Engineer: This site asks an antibody to cover two helical tryptophans while also accommodating charges of both signs and the polar backbone of nearby loops. The target is a bacterial BON domain-containing protein: MTVHDPKPPLPASYRIRVDGLLDDRWVPWFDGLTLSRDGNGTTTLRGPVPDQAALHGLLVKIRDLGIILISVEVLDLPNTRPRQQL

The starting antibody Fv, numbered sequentially along each chain, is: VH: EVQLVQSGAEVKKPGSSVKVSCKASGGNFRYSVISWVRQAPGQGLEWMGGIIIAFDETNYAQKFQGRVTITADESTSTAYMELSSLRSEDTAVYYCARLNPARLYFMIWGQGTLVTVSS VL: NFMLTQPHSVSESPGKTVTISCTRSSGSIDDNDVYWYQQRPGSAPTTVIYRNDQRASGVPDRFSGSIDSSSNSASLTISGLKTEDEADYYCQSAEYLDSGPVFGGGTKLTVL

This is the structural model for those sequences.
Amino acid sequence: MTVHDPKPPLPASYRIRVDGLLDDRWVPWFDGLTLSRDGNGTTTLRGPVPDQAALHGLLVKIRDLGIILISVEVLDLPNTRPRQQL
Amino acid sequence: EVQLVQSGAEVKKPGSSVKVSCKASGGNFRYSVISWVRQAPGQGLEWMGGIIIAFDETNYAQKFQGRVTITADESTSTAYMELSSLRSEDTAVYYCARLNPARLYFMIWGQGTLVTVSS
Amino acid sequence: NFMLTQPHSVSESPGKTVTISCTRSSGSIDDNDVYWYQQRPGSAPTTVIYRNDQRASGVPDRFSGSIDSSSNSASLTISGLKTEDEADYYCQSAEYLDSGPVFGGGTKLTVL
Repeated sequence: MTVHDPKPPLPASYRIRVDGLLDDRWVPWFDGLTLSRDGNGTTTLRGPVPDQAALHGLLVKIRDLGIILISVEVLDLPNTRPRQQL
Repeated sequence: EVQLVQSGAEVKKPGSSVKVSCKASGGNFRYSVISWVRQAPGQGLEWMGGIIIAFDETNYAQKFQGRVTITADESTSTAYMELSSLRSEDTAVYYCARLNPARLYFMIWGQGTLVTVSS
Repeated sequence: NFMLTQPHSVSESPGKTVTISCTRSSGSIDDNDVYWYQQRPGSAPTTVIYRNDQRASGVPDRFSGSIDSSSNSASLTISGLKTEDEADYYCQSAEYLDSGPVFGGGTKLTVL
């Protein structure tokens, strides 16, 4: 069988912003993402997210904590990068 | 639409203990931060402590340290507050409330449980 | 580590305006957001103002909150008073999750 079977997307990097300030005790809750407290009363979660199911899992955690989601931004999509040219 | 439903009123004798339950419905209980707040008759609101359920991490107000125990049972979606060595001054309405951990305010309150301590 | 002080009671006639103060004992009122709860007799508290000055969903626009840095206080203002506004009102703030929220002593509002 010669059907091209593209690999599942490797982790895309995301920036997820939430309302309020979360201290560092929450870092283990968000599986490999870093937390930074912005100067405007928001918290940024940043880093690789393995797939779309993991992304939605993070969003459900935010919703279920009762925290307001401000934005979700992909920083680098797998398979959309220009290939190296030499 | 999370709701918090508490156990019914109790009458206790001095020196005994009370355990008040707080059953959550809606949402995901594991991701809740639950606090307990009491209010003596004619008095204000007083924070007793709380639990971050996912981490089984508790924090208690200094006034209640050593007398209060807060626990949670994920299988029944129920948080508990146990207060020991009861005195007449512990007569109060006891509330559970769901805390927003990023803004530190109470989003949802239970209906309250009256605990009366009398001889 | 800080206290929030409210007047014990305030009263005013229907249609008038009342302001309930909430003064912070140490540290700046600007450092942490202030929340206001309404509690009717026999009922649990409900949020009416969050983050100093934002009305909760369903709260009439005659309710407003404000901060005064110079007096180190927050205020809840209710204009066009109605008899259903008769309740206890609590301010609340907090520095850290571990130390928990701090409530003001509460203010009984009577609408004459």

Analyst: Every effect on binding here comes from computation on modelled structures, with nothing measured. Each mutant is ranked against the working design, the best so far.

Engineer: Does tryptophan in place of heavy-chain Ala54 make a weaker binder?

Analyst: Not weaker, just equivalent in the prediction, so alanine stays. Either side chain at this CDR-H2 position rests against target Trp29, and the larger ring finds no additional partner.

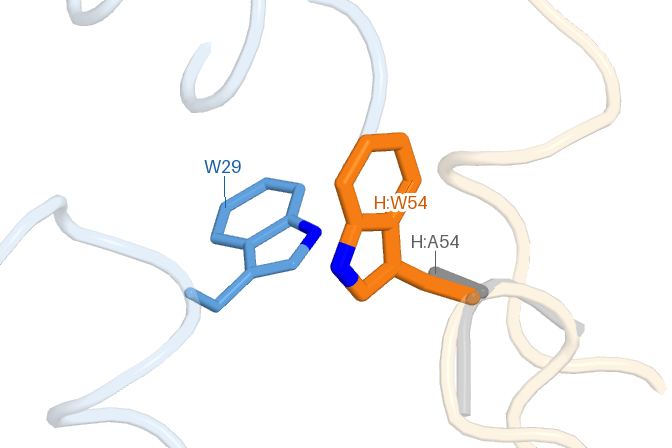
Tryptophan (orange) in place of heavy-chain Ala54 (gray), with target Trp29 (blue). In every panel, a dashed line is a polar contact in that particular model; the description keeps to bonds found in a majority of the models.

Engineer: Does leucine in place of heavy-chain Arg30, with alanine in place of light-chain Pro101, improve binding, or is it a liability?

Analyst: It improves predicted binding, and both swaps enter the working design. Heavy-chain position 30 only grazes target Trp29 either way, and light-chain position 101 has no lasting contact. Elsewhere, heavy-chain Ile52 now meets target Arg25, and light-chain Leu97 meets target Trp26. The benefit may be indirect, and neither swap can be credited alone.

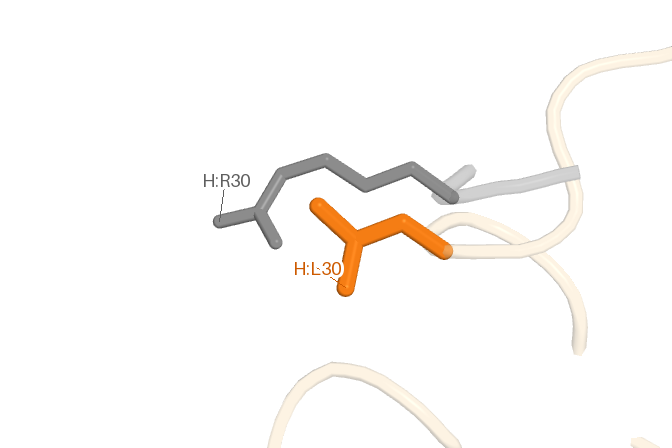
Leucine in place of heavy-chain Arg30, with no target residue near enough to draw.

Engineer: True or false: aspartate in place of heavy-chain Glu57, with histidine in place of heavy-chain Arg103, would outperform the working design.

Analyst: False, it is predicted to underperform. Heavy-chain Asp57 keeps the salt bridge to target Arg25. In CDR-H3, histidine hydrogen-bonds to target Asp19 but gives up arginine's salt bridge there and its bond to the target's Gly41 backbone. Losing that charge and reach plausibly hurts, though packing around target Arg25 also thins.

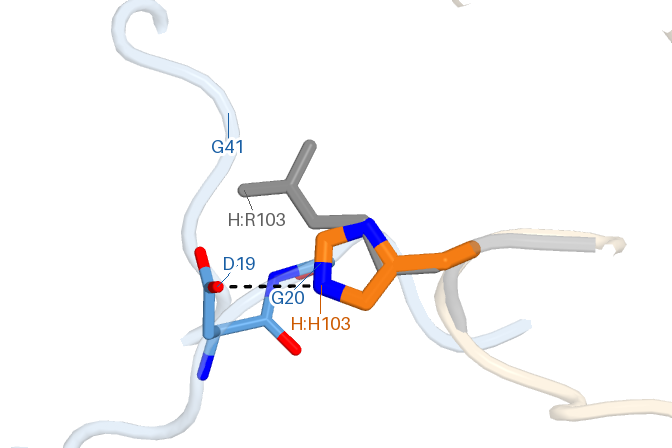
Histidine in place of heavy-chain Arg103, with target Asp19, Gly20 and Gly41.

Engineer: Would isoleucine in place of heavy-chain Val33, with glutamate in place of light-chain Leu97, count as affinity maturation?

Analyst: No, predicted affinity erodes. Isoleucine touches target Trp26 as valine does, but glutamate abandons leucine's packing against target Arg25 and Trp26, and neighbouring light-chain Asp98 loses its salt bridge to that arginine. A carboxylate seems a poor substitute for nonpolar surface here, even near a positive charge.

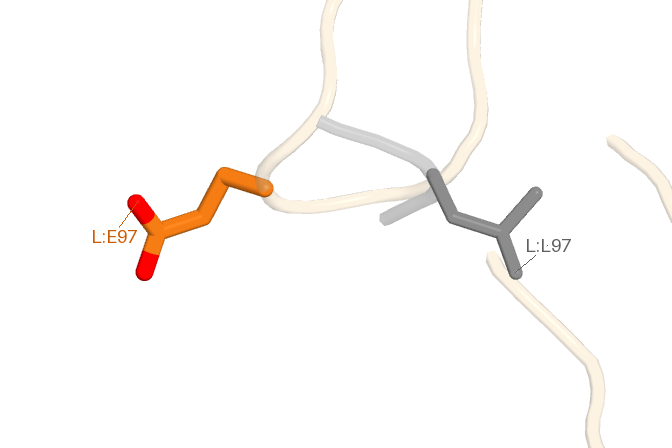
Glutamate in place of light-chain Leu97, with the old binder laid onto the new pose and no target residue near enough to draw.

Engineer: Might glycine in place of light-chain Leu97, with arginine in place of light-chain Asp98, weaken binding?

Analyst: Yes, the prediction is a weaker binder. Glycine only brushes target Asp23 and Arg25, lacking leucine's packing, while the new arginine makes no stable contact and the salt bridge to target Arg25 disappears. Both swaps loosen CDR-L3's hold on the same residue, so either could contribute.

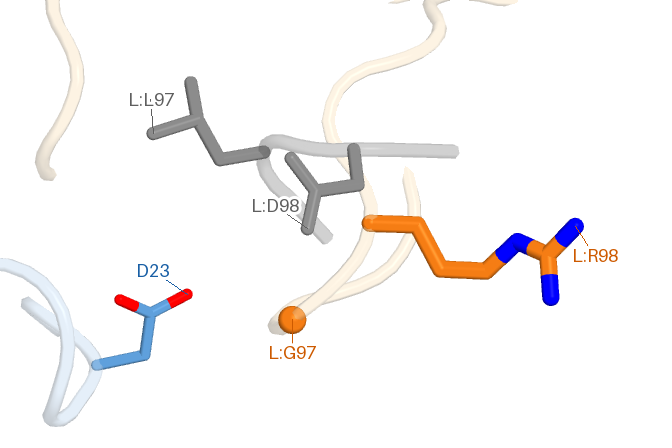
Glycine and arginine in place of light-chain Leu97 and Asp98, with target Asp23 and the old binder laid onto the new pose.

Engineer: Is arginine in place of heavy-chain Tyr31, with leucine in place of heavy-chain Pro101, an improvement or a liability?

Analyst: A large predicted liability. In the working design, the tyrosine lies against target Trp29, Lys61, Asp64 and Leu65, and the proline against target Trp26, Leu65 and Ile67. The mutant cannot be placed reliably on the target, so its contacts offer no explanation. Disturbing both patches at once may be too much.

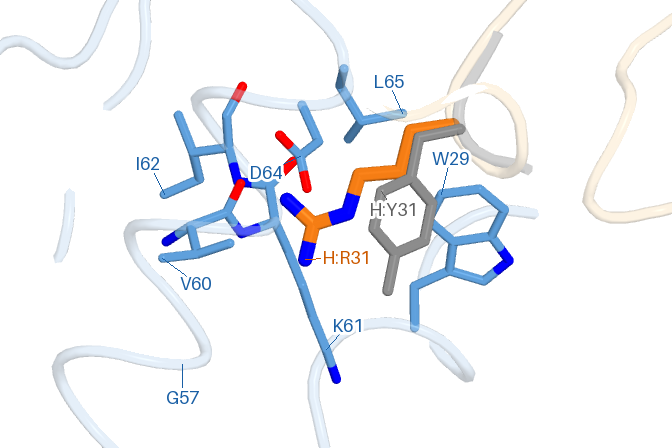
Arginine in place of heavy-chain Tyr31, laid onto the earlier pose, with target Trp29, Gly57, Val60, Lys61, Ile62, Asp64 and Leu65.

Engineer: True or false: leucine in place of heavy-chain Ser32 would beat the working design.

Analyst: True, it is predicted to bind better, and it is carried forward. Neither residue at this CDR-H1 position holds a contact with the target. However, heavy-chain Arg98 gains a hydrogen bond to the target's Leu65 backbone, while heavy-chain Pro101 leaves target Ile67. This lone swap earns the credit, perhaps by adjusting how the neighbouring loops sit.

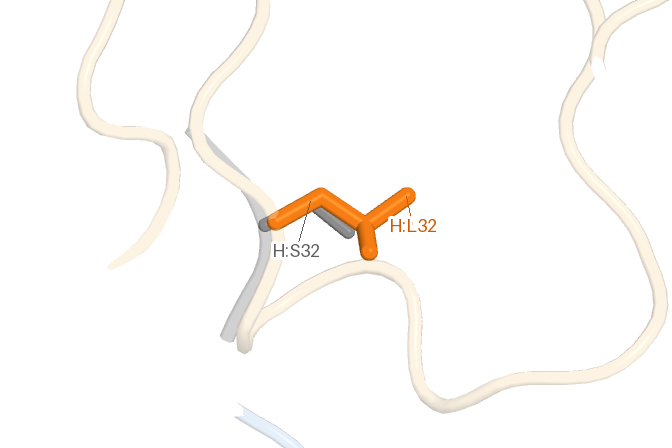
Leucine in place of heavy-chain Ser32, with no target residue near enough to draw.

Engineer: Would asparagine in place of heavy-chain Ala102, with tyrosine in place of light-chain Asp98, mature affinity?

Analyst: No, computed affinity falls sharply. The alanine nestles among target Gly20, Leu22 and Ile67, pairing its backbone with that of target Leu21. Asparagine loses that hydrogen bond and bonds to the target's Asp19 backbone instead. Tyrosine touches and hydrogen-bonds to target Arg25 but cannot form aspartate's salt bridge. The new bonds apparently fail to repay the losses.

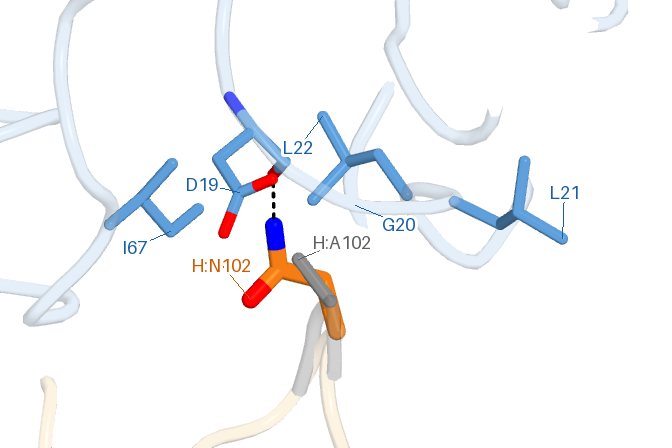
Asparagine in place of heavy-chain Ala102, with target Asp19, Gly20, Leu21, Leu22 and Ile67.

Engineer: I wonder whether aspartate in place of heavy-chain Tyr31, with methionine in place of heavy-chain Ala102, makes a weaker binder.

Analyst: Yes, far weaker in the prediction. Aspartate hydrogen-bonds to target Trp29 but puts a negative charge beside target Asp64. Methionine preserves the backbone bond to target Leu21 and extends to target Val18. Charge repulsion, bulk against that loop, or both could be responsible.

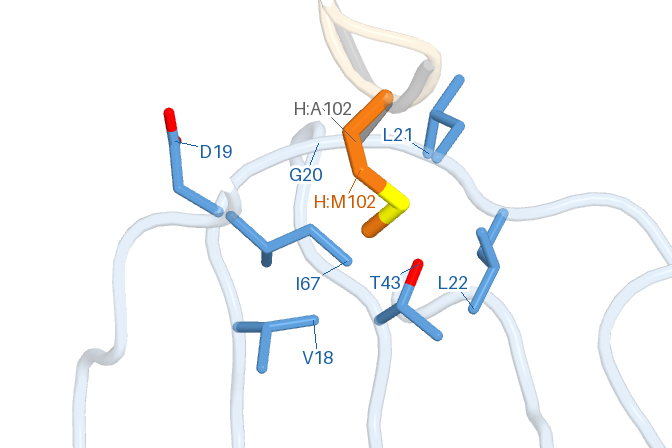
Methionine in place of heavy-chain Ala102, with target Val18, Asp19, Gly20, Leu21, Leu22, Thr43 and Ile67.

Engineer: Does serine in place of light-chain Tyr96 help or hurt?

Analyst: Neither; it is predicted to be neutral, and tyrosine stays. Neither side chain engages the target consistently. Heavy-chain Arg103 adds packing against target Asp19, without evident benefit.

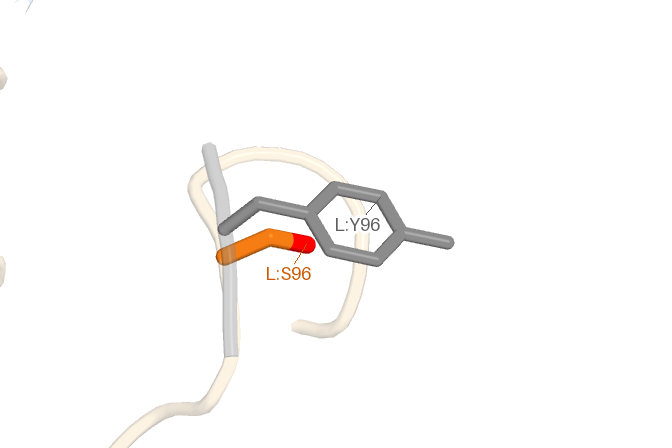
Serine in place of light-chain Tyr96, with no target residue near enough to draw.

Engineer: True or false: lysine in place of heavy-chain Arg98, with tryptophan in place of light-chain Arg51, would outperform the working design.

Analyst: False, it is expected to underperform. The heavy-chain arginine hydrogen-bonds to the backbone of target Asp64 and Leu65, which lysine merely skims, suggesting that the branched guanidinium group offers more than charge. In CDR-L2, tryptophan trades a salt bridge with target Asp19 for contact with target Ile68. Either polar loss could matter.

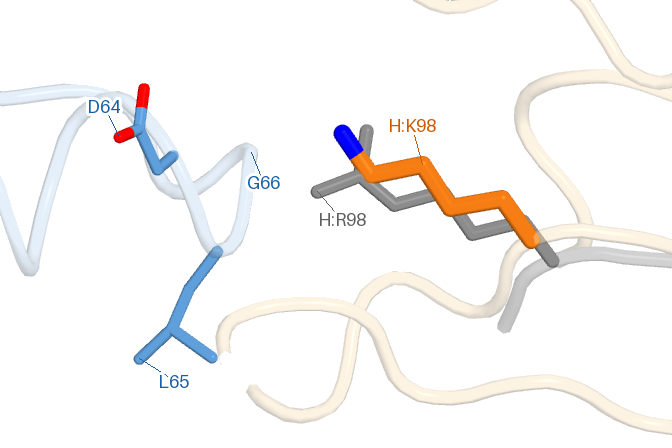
Lysine in place of heavy-chain Arg98, with target Asp64, Leu65 and Gly66.

Engineer: Would lysine in place of heavy-chain Arg98 mature affinity alongside threonine in place of heavy-chain Ala102?

Analyst: No, predicted affinity erodes badly. Lysine again misses the backbone bonds. Threonine keeps the bond to target Leu21 and adds one to the target's Asp19 backbone, but adjacent heavy-chain Pro101 shifts from target Trp26 to Ile67. A branched side chain may unsettle CDR-H3, though its effect is not separable from lysine's.

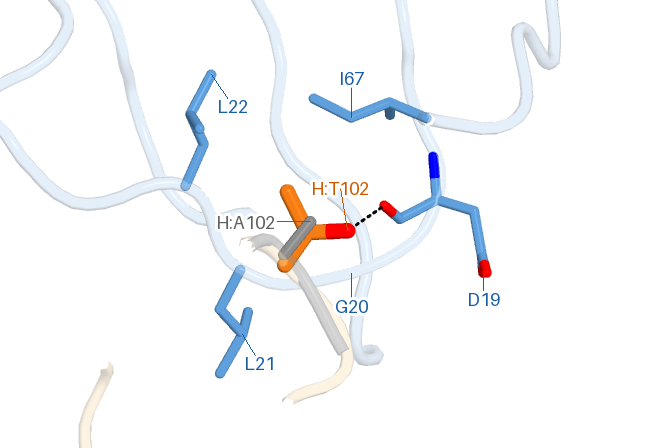
Threonine in place of heavy-chain Ala102, with target Asp19, Gly20, Leu21, Leu22 and Ile67.

Engineer: Does arginine in place of heavy-chain Leu30, with alanine in place of heavy-chain Tyr31, give a weaker binder?

Analyst: Not weaker; predicted to be stronger, in fact, and both swaps are kept. Arginine, the starting residue, rests on target Trp29 as leucine does. Alanine gives up target Lys61 but still touches target Trp29, Asp64 and Leu65. Heavy-chain Asn28 gains a hydrogen bond to target Asp64, while heavy-chain Phe55 leaves target Trp29. A smaller residue may let CDR-H1 settle better, but the swaps are not isolated.

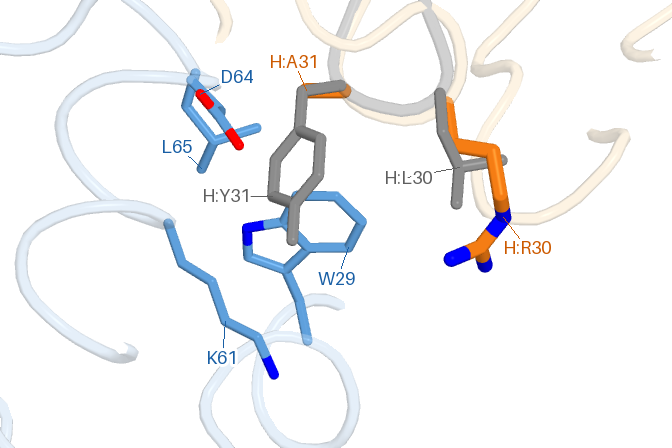
Alanine and arginine in place of heavy-chain Tyr31 and Leu30, with target Trp29, Lys61, Asp64 and Leu65.

Engineer: Are serines in place of heavy-chain Arg30 and Ala31 a gain or a liability?

Analyst: Neither; modelled binding is about the same, so the working design stands. Heavy-chain Ser30 hardly reaches target Trp29. Heavy-chain Ser31 loses contact with target Leu65 but hydrogen-bonds to the target's Asp64 backbone, possibly an even trade.

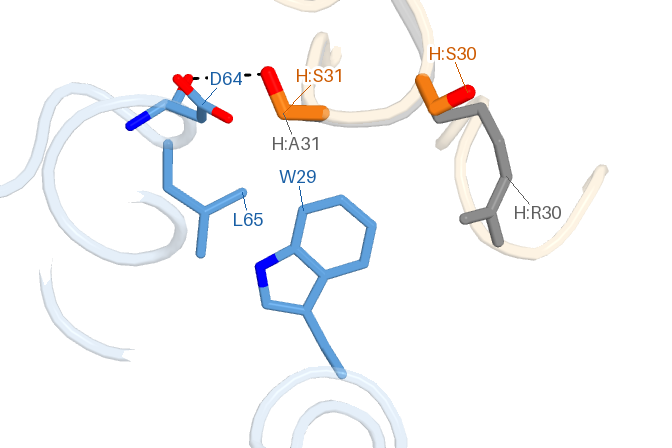
Serines in place of heavy-chain Ala31 and Arg30, with target Trp29, Asp64 and Leu65.

Engineer: True or false: serines in place of heavy-chain Arg30 and light-chain Gln54 would beat the working design.

Analyst: False, the two are predicted to tie, and neither swap is kept. Light-chain position 54 has no persistent target partner either way. Heavy-chain Ser30 again only grazes target Trp29, and heavy-chain Ala31 leaves target Leu65, suggesting that those contacts contribute little.

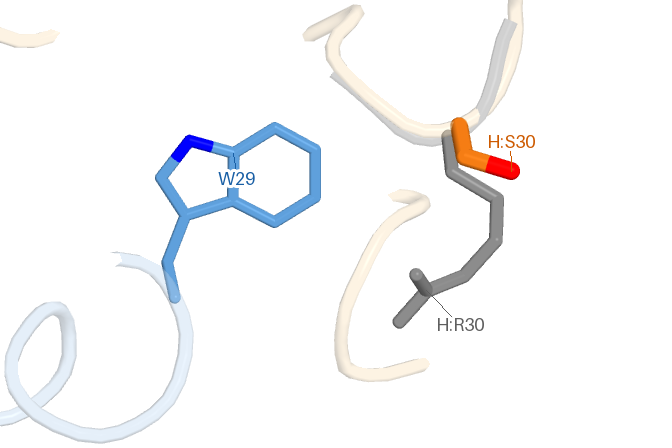
Serine in place of heavy-chain Arg30, with target Trp29.

Engineer: Would methionine in place of heavy-chain Ile52, with glutamine in place of heavy-chain Glu57, be affinity-maturing?

Analyst: No, predicted affinity stays flat, and the working design is unchanged. Methionine covers target Arg25 and Trp26 as isoleucine does. Glutamine forfeits the salt bridge to that arginine, and light-chain Leu97 slips off it too. The bridge may be dispensable because light-chain Asp98 still supplies a countercharge, or methionine may compensate.

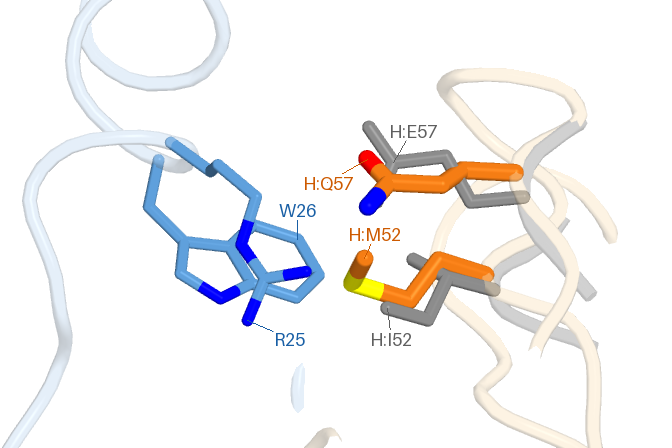
Methionine and glutamine in place of heavy-chain Ile52 and Glu57, with target Arg25 and Trp26.

Engineer: Might valine in place of heavy-chain Asn100, with leucine in place of heavy-chain Pro101, weaken binding?

Analyst: Yes, predicted binding is weaker. Valine's side chain cannot make asparagine's hydrogen bond to the target's Gly66 backbone. Leucine retains target Trp26 but loses proline's contact with target Leu22, and heavy-chain Val33 also comes off that tryptophan. The missing bond and a less constrained CDR-H3 are both plausible causes.

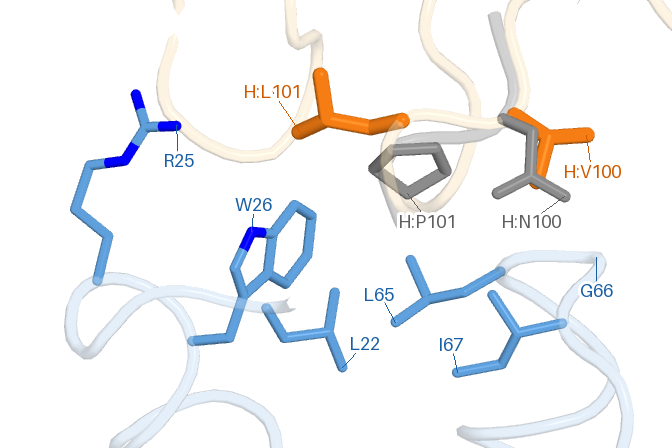
Leucine and valine in place of heavy-chain Pro101 and Asn100, with target Leu22, Arg25, Trp26, Leu65, Gly66 and Ile67.

Engineer: Which design ranks highest overall?

Analyst: The one with alanine in place of heavy-chain Tyr31, leucine in place of heavy-chain Ser32 and alanine in place of light-chain Pro101. Its interface is confidently modelled, and its predicted binding is far better than the start's. Its sequence is: VH: EVQLVQSGAEVKKPGSSVKVSCKASGGNFRALVISWVRQAPGQGLEWMGGIIIAFDETNYAQKFQGRVTITADESTSTAYMELSSLRSEDTAVYYCARLNPARLYFMIWGQGTLVTVSS VL: NFMLTQPHSVSESPGKTVTISCTRSSGSIDDNDVYWYQQRPGSAPTTVIYRNDQRASGVPDRFSGSIDSSSNSASLTISGLKTEDEADYYCQSAEYLDSGAVFGGGTKLTVL

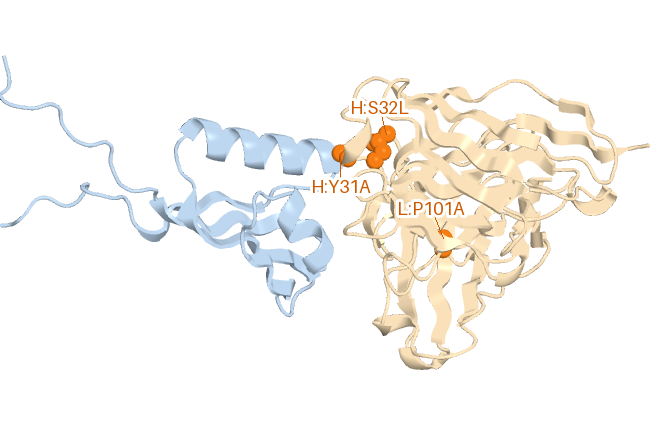
The whole final complex, with the target pale blue, the binder pale orange and side chains that differ from the start as orange spheres.

Engineer: What does this target want from a binder?

Analyst: The predictions favor a CDR-H3 matched to the target's backbone, although paired swaps leave most individual preferences as inferences. On the heavy chain, that means Arg98 and Asn100 for hydrogen bonds along target Asp64 to Gly66, Pro101 against target Trp26, and a small Ala102 paired with target Leu21. Every mutant enlarging that alanine fares far worse, always alongside another swap.

They also favor complementary charges: heavy-chain Arg103 and light-chain Arg51 at target Asp19, and light-chain Asp98 at target Arg25. Nonpolar light-chain Leu97 and heavy-chain positions 33, 52 and 55 cover target Trp26. In CDR-H1, they favor alanine or serine at position 31 beside leucine at 32, while heavy-chain positions 30 and 54 and light-chain positions 54 and 96 appear tolerant. They argue against a charged residue at heavy-chain position 31, stripping nonpolar surface from light-chain position 97, and surrendering CDR-H3's hydrogen bonds to the target's backbone.